# Mutating a minibinder against ribonuclease VapC

The target is ribonuclease VapC from Desantisbacteria bacterium.

Target sequence: MIVLDTSVIIKWFIEEENTPLAVEFQDVHIKGKEKIVVPELLFYEVVNVLATKTTLAQTEAKEAIDFLFGLELETHSLGFEEFILSLKFSYQYKVTVYDAAYLALAKMLGCKFVTADKKFFEKVKELKNVECLGKN

Starting binder: SSLLDEIIRAIDEFIATVRHREAKETLKRALKFLKEAKAEGDLELVGAILRFLFRFIPEVIEMAEREARERGERPQ

A model of the two together, with the target as the first chain:
């Protein structure tokens, strides 16, 4: 299992730095070698990025969203324990609860978390299970 | 001649009909991996890729059906 955040997954739809590396997670998913796991929050964030932070037409954004749902990624509704852990990480690392939700999910599942957000990564990099896309 | 070969041919024909860019590219990569796994005799990997295709192809068909309904509703 591996948790990905919006900064990684958006690269599937918008060509950016390290898009080929982000697409490799699709290939890992296709081959059944790693299960991609996300919180429900991911879908809200991806839709918002496509709608407000890109130049995509509405029809193109809808197609991207349609594809994302069609992959049937393993999606978690966060419960009390994940929210309390998110709160703890938010205070400890000075990150938003939204960013911390991905850390909490990965921690509760005992798996890796990959982000492409360098500023977020610098705040949480002491955690052994966090990786930054494109960094060694 | 084998059942797997028939499945590969059917998927290849289906891919040719797909209009959705990301879905088409994903299906192409999945089919490439399936052919490679078959050639290597990696039956576990063949099974894993087929499970993905079995789940994903119905979703792609739904995408196409939604697009057709939208096209049928638009003035020409």
């Amino acid at each position: 299992m591996i948790v990905l955040d919006t900064s990684v997954i958006i690269k599937w739809f918008i060509e950016e730095e390290n898009t080929p590396l982000a697409v490799e997670f699709q290939d890992v998913h296709i081959k059944g070698k790693e299960k991609i796991v996300v919180p429900e929050l991911l879908f809200y964030e991806v839709v918002n990025v496509l709608a407000t932070k890109t130049t995509l037409a509405q029809t193109e954004a809808k197609e991207a969203i349609d594809f994302l749902f069609g992959l049937e990624l393993e999606t978690h509704s966060l419960g009390f324990e994940e929210f309390i852990l998110s709160l703890k990480f938010s205070y400890q690392y000075k990150v938003t609860v939204y960013d911390a939700a991905y850390l909490a999910l990965a921690k509760m599942l005992g798996c890796k978390f990959v982000t492409a957000d360098k500023k977020f990564f610098e705040k949480v990099k002491e955690l052994k299970n966090v990786e930054c896309l494109g960094k060694n | 001649s084998s059942l797997l070969d028939e499945i590969i041919r059917a998927i290849d024909e289906f891919i040719a009909t797909v209009r959705h860019r990301e879905a088409k590219e994903t299906l192409k990569r999945a089919l490439k991996f399936l052919k490679e796994a078959k050639a290597e005799g990696d039956l576990e990997l063949v099974g894993a890729i087929l499970r993905f295709l079995f789940r994903f192809i119905p979703e792609v068909i739904e995408m196409a059906e939604r697009e057709a309904r939208e096209r049928g509703e638009r003035p020409q």

Every structure and binding outcome here is a computed prediction rather than a measurement.

## Trial 1: E59L

E59, on the binder's third helix, rests against the target's G70 and E72, close to the latter's matching negative charge. Leucine leaves predicted binding about the same, so the starting design stays the parent. L59 keeps both neighbours without the repulsion. Elsewhere, binder I49 gains target K31 while binder F56 loses target L71, changes that may offset each other.

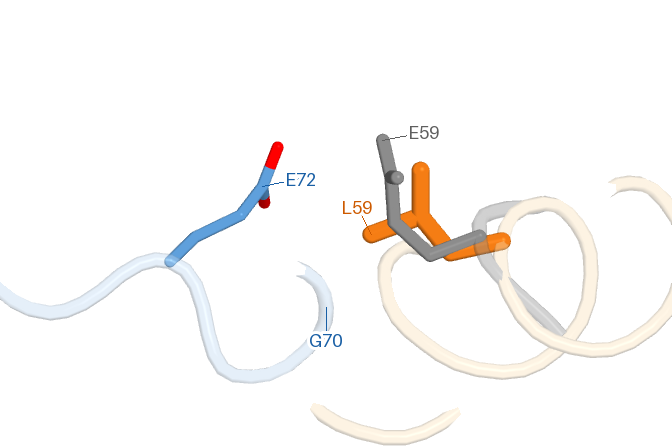
E59L beside target G70 and E72, with the old side chain gray, the new one orange and target residues blue. Each close-up shows one of several predicted models, with close polar atoms joined by dashes; the description keeps to bonds found in a majority of the models.

## Trial 2: A48S and R51E

Both positions are on the third helix, where A48 grazes target I30, K31 and G32, and R51 has no lasting partner. The pair is predicted to strengthen binding and becomes the parent. S48 still only brushes I30 and K31, and E51 makes no steady contact, so the contacts neither explain the gain nor single out either mutation.

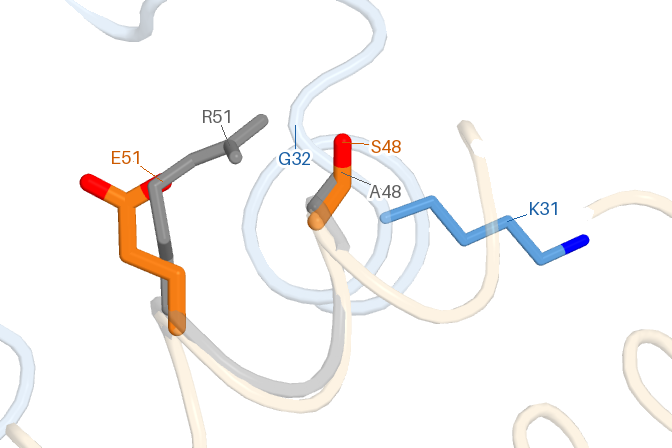
A48S and R51E, shown with target K31 and G32.

## Trial 3: E59L

In the new parent, E59 lies against target G70 and near E72. This time leucine is predicted to bind worse, and it is dropped. L59 contacts both residues, but binder F56 again loses target L71, and binder E70 stops packing against target K62. The same mutation can evidently fare differently in a different background.

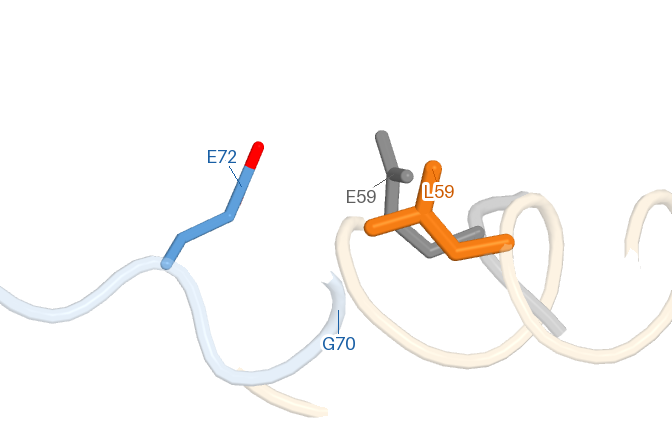
E59L with target G70 and E72.

## Trial 4: E59S

Small, polar serine replaces the same glutamate beside target G70 and E72. The modelled interface is essentially no better or worse, and the parent stands. S59 keeps the G70 contact and sheds the charge, suggesting that repulsion from E72 costs little.

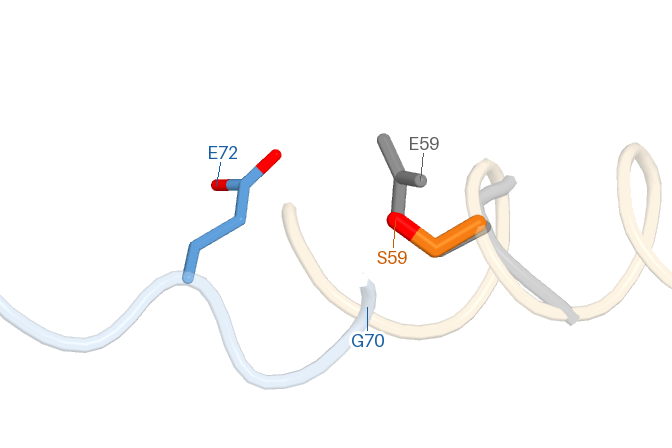
E59S near target G70 and E72.

## Trial 5: A23L and F52V

A23, on the binder's second helix, just reaches target F67, while F52, on the third, nestles against target H29, I30 and L71. By the model, the double mutant is far less likely to bind, and it is discarded. It cannot be placed on the target with confidence. Leucine may crowd F67, or valine may leave a hole, but the two effects cannot be separated.

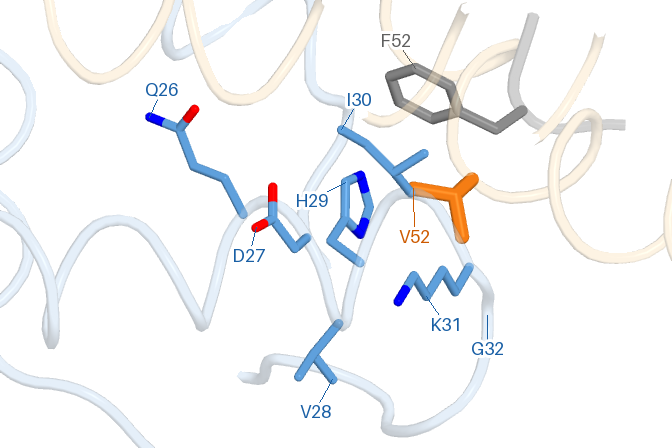
F52V overlaid on the parent's pose, with target Q26 through G32.

## Trial 6: F52M

Flexible methionine replaces the ring that spans target H29, I30 and L71. This is predicted to weaken binding, so F52 stays. M52 holds H29 and I30 but loses L71. The broad aromatic ring probably bridges these two target helices better than a slender chain.

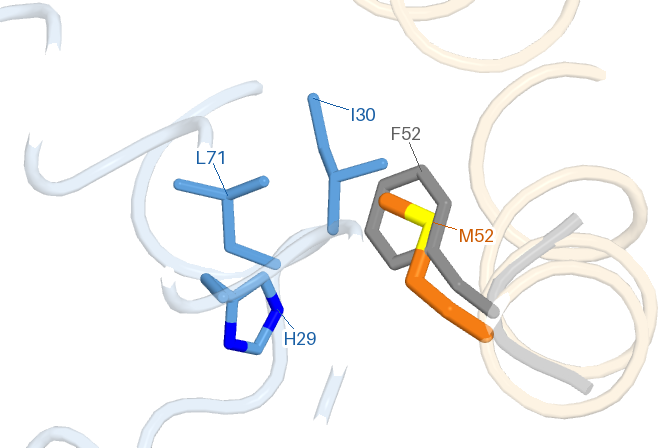
F52M with target H29, I30 and L71.

## Trial 7: R29F

From the second helix, R29 hydrogen-bonds to target Q26 and forms a salt bridge with D27. With phenylalanine the modelled interface deteriorates sharply, and the parent is kept. No reliable binding arrangement emerges, plausibly because an uncharged hydrocarbon ring can supply neither polar interaction.

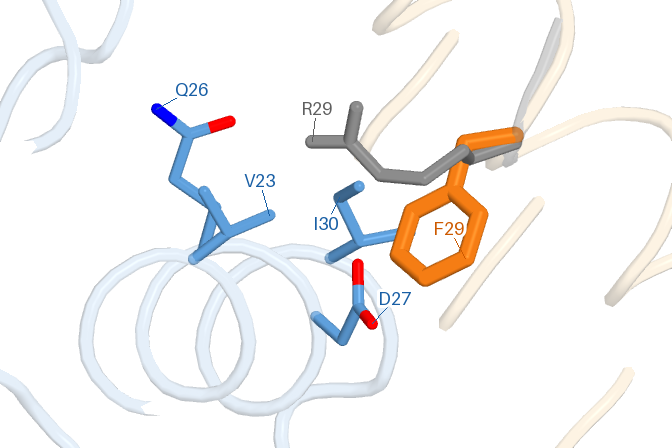
R29F superimposed on the parent's pose, beside target V23, Q26, D27 and I30.

## Trial 8: E59D and E67F

These third-helix glutamates each sit near a like charge: E59 by target E72, and E67 by target E63. The variant is predicted to bind much worse and is set aside. Neither new residue holds a steady contact. Binder H20 loses its backbone hydrogen bond to target E63, and both H20 and binder E22 leave target F67. Fresh contacts elsewhere suggest the binder has shifted, though either mutation could be responsible.

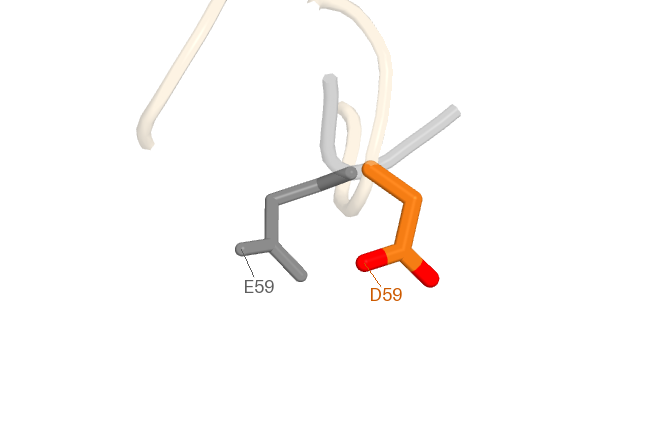
E59D with the parent laid onto the new pose, where no target residue is near enough to draw.

## Trial 9: F33W

F33, on the second helix, covers target D27, I30 and K31. Tryptophan makes binding less likely, by the model, and is not kept. W33 has the same partners, but binder A30 loses target I30 and binder M63 loses target F67. The larger ring may prop the surfaces apart.

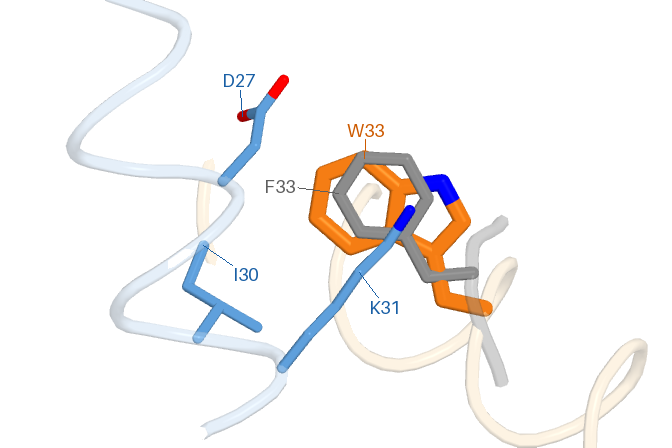
F33W against target D27, I30 and K31.

## Trial 10: I49W

On the third helix, I49 makes only glancing contact with target I30 and K31. Tryptophan is predicted to weaken binding greatly, leaving the parent unchanged. The model finds no convincing placement for this variant. A lightly touching residue need not have spare room around it, and this one probably cannot accommodate so much bulk.

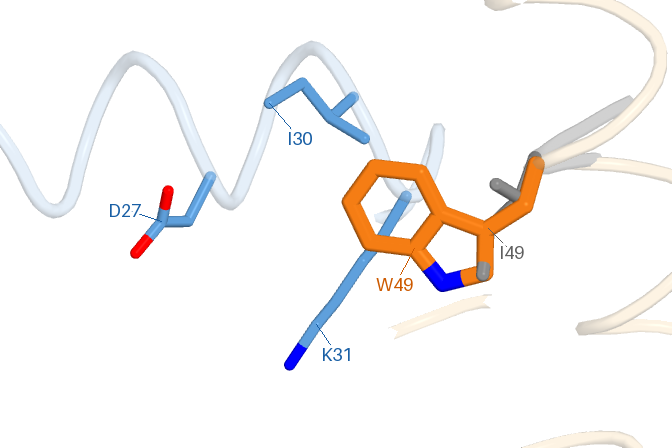
I49W laid onto the parent's pose, with target D27, I30 and K31.

## Trial 11: E67K

Binder E67 faces another negative charge, target E63. With lysine the modelled interface improves, and this design becomes the parent. K67 forms a salt bridge with E63, so the likely reason is that repulsion has turned into attraction.

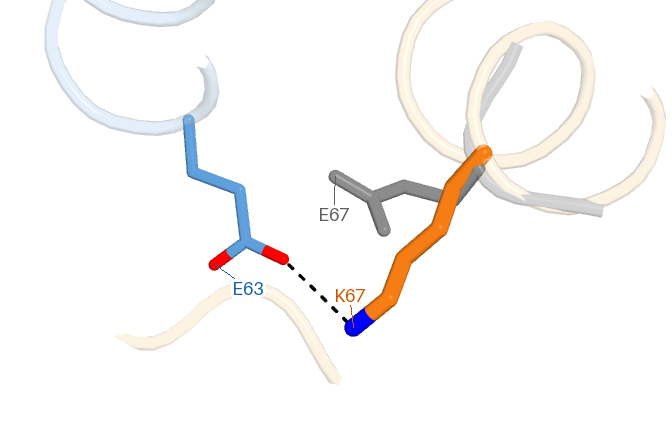
E67K opposite target E63.

## Trial 12: S48A and K67E

Both mutations restore starting residues, replacing S48, which skims target I30 and K31, and K67, which pairs with target E63. The result is predicted to bind worse, so the parent is retained. A48 touches as lightly as serine, while E67 brings back the repulsion, and a salt bridge from binder R55 to target E72 disappears. Trial 11 points to position 67 as a cause, but the part played by 48 remains unresolved.

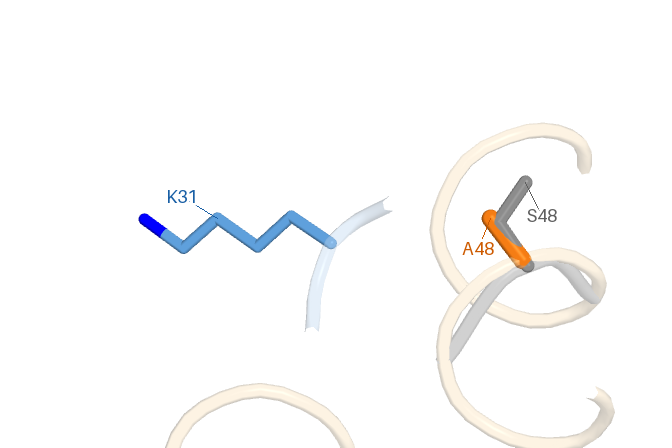
S48A beside target K31.

## Trial 13: A23G

Glycine removes the methyl group with which A23 brushes target F67. The model makes this variant less likely to bind, and alanine stays. G23 remains at the fringe of F67, but binder H20 loses its contact with that ring. Glycine tends to loosen helices, which may unsettle the nearby loop carrying H20.

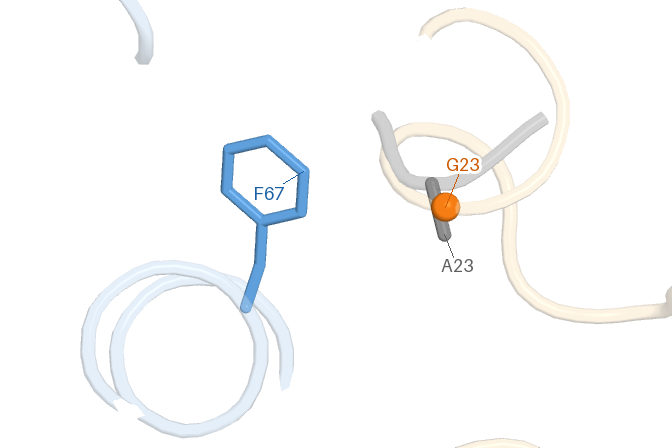
A23G next to target F67.

## Trial 14: L45V

L45, on the third helix, leans on target K31. Predicted binding is far worse with valine, and the mutation is dropped. V45 still reaches K31, yet binder T26, A30 and F33 all lose target I30. Binder I49 picks up I30 and binder R55 packs against target E72. The shorter, branched side chain may change how the helices sit together.

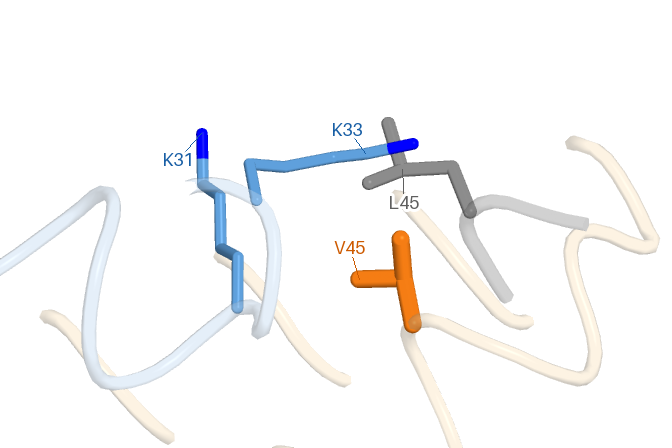
L45V with target K31 and K33.

## Trial 15: A30V

The binder's A30, on the second helix, sits directly against the target's I30. The modelled interface deteriorates badly with valine, so the parent stands. No dependable complex is predicted. Two extra methyl groups probably leave too little space for the target's isoleucine.

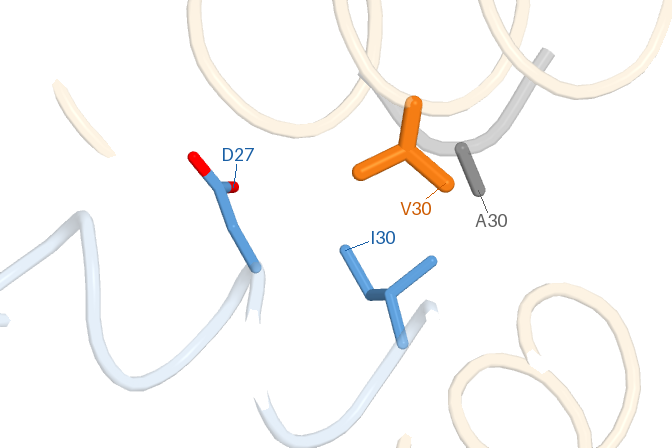
A30V overlaid on the parent's pose, with target D27 and I30.

## Trial 16: E22W

E22, early in the second helix, lays its acidic side chain against target F67. Tryptophan is predicted to bind better, giving a new parent. W22 packs against target F13, E63, A64 and F67 and hydrogen-bonds to the backbone of target W12, while binder R29 gains target V23. The indole ring seems well suited to this largely hydrophobic patch, offering both a broad face and a hydrogen-bond donor.

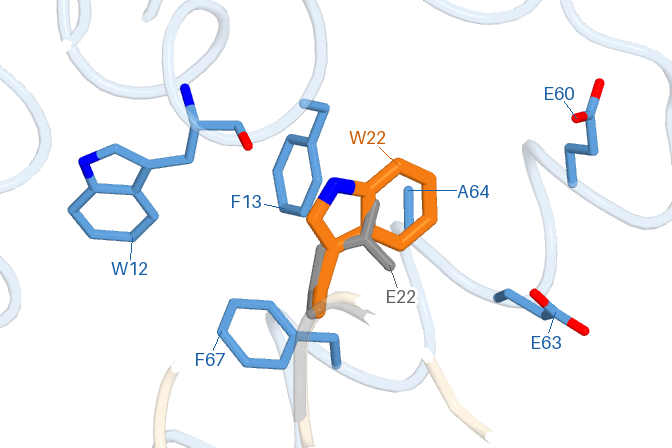
E22W among target W12, F13, E60, E63, A64 and F67.

## Trial 17: F33I and F56Y

F33 covers target D27, I30 and K31, and F56, on the third helix, meets target F67, G70 and L71. Together the mutations are predicted to weaken binding, and neither is kept. I33 loses I30, and Y56 loses F67. Binder T26 also leaves I30, although binder I49 gains it. Poorer hydrophobic packing is the likely cost, but it cannot be assigned to one mutation.

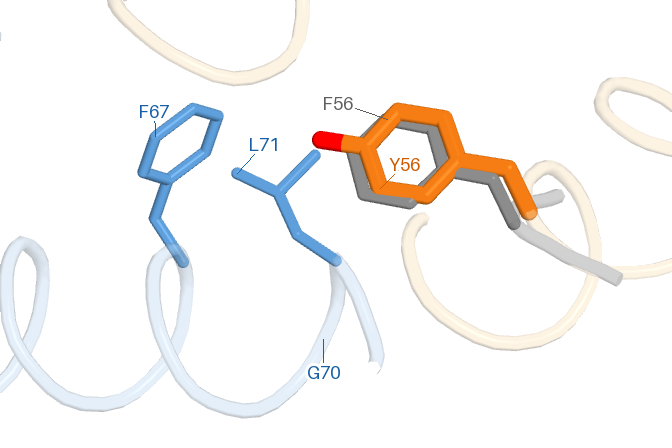
F56Y with target F67, G70 and L71.

## The final design

The best design is the one from trial 16, carrying E22W, A48S, R51E and E67K. Its interface is modelled with confidence, and it is predicted to bind far better than the start.

Final binder: SSLLDEIIRAIDEFIATVRHRWAKETLKRALKFLKEAKAEGDLELVGSILEFLFRFIPEVIEMAERKARERGERPQ

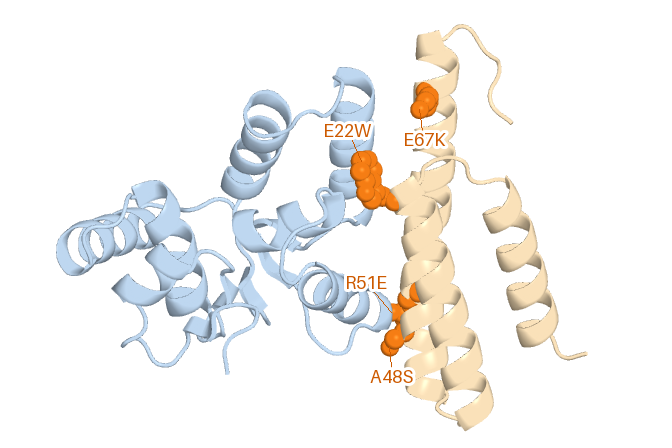
The final complex, with the target pale blue, the binder pale orange and the mutated side chains as orange spheres.

## What VapC wants from a binder

The predictions favor closely fitted hydrophobic packing around the target's I30, F67 and L71. On the binder, that means phenylalanine at 33 and 52, with F56 alongside, leucine at 45, and tryptophan at 22 reaching toward target F13. Alanine is preferred at 23 and 30.

Around that core, the model favors positive side chains facing the target's acids: binder R29 with D27, and binder K67 with E63. Binder R55 and R66 pair similarly with target E72 and D66, and binder H20 hydrogen-bonds to the target backbone, though these were never mutated. Not every like charge needs fixing, since replacing binder E59 brings no predicted gain.

The changes to avoid, by these predictions, are extra bulk at binder positions 30, 33 and 49, smaller side chains at 23, 45 and 52, a hydrophobic ring at 29, and a negative charge at 67.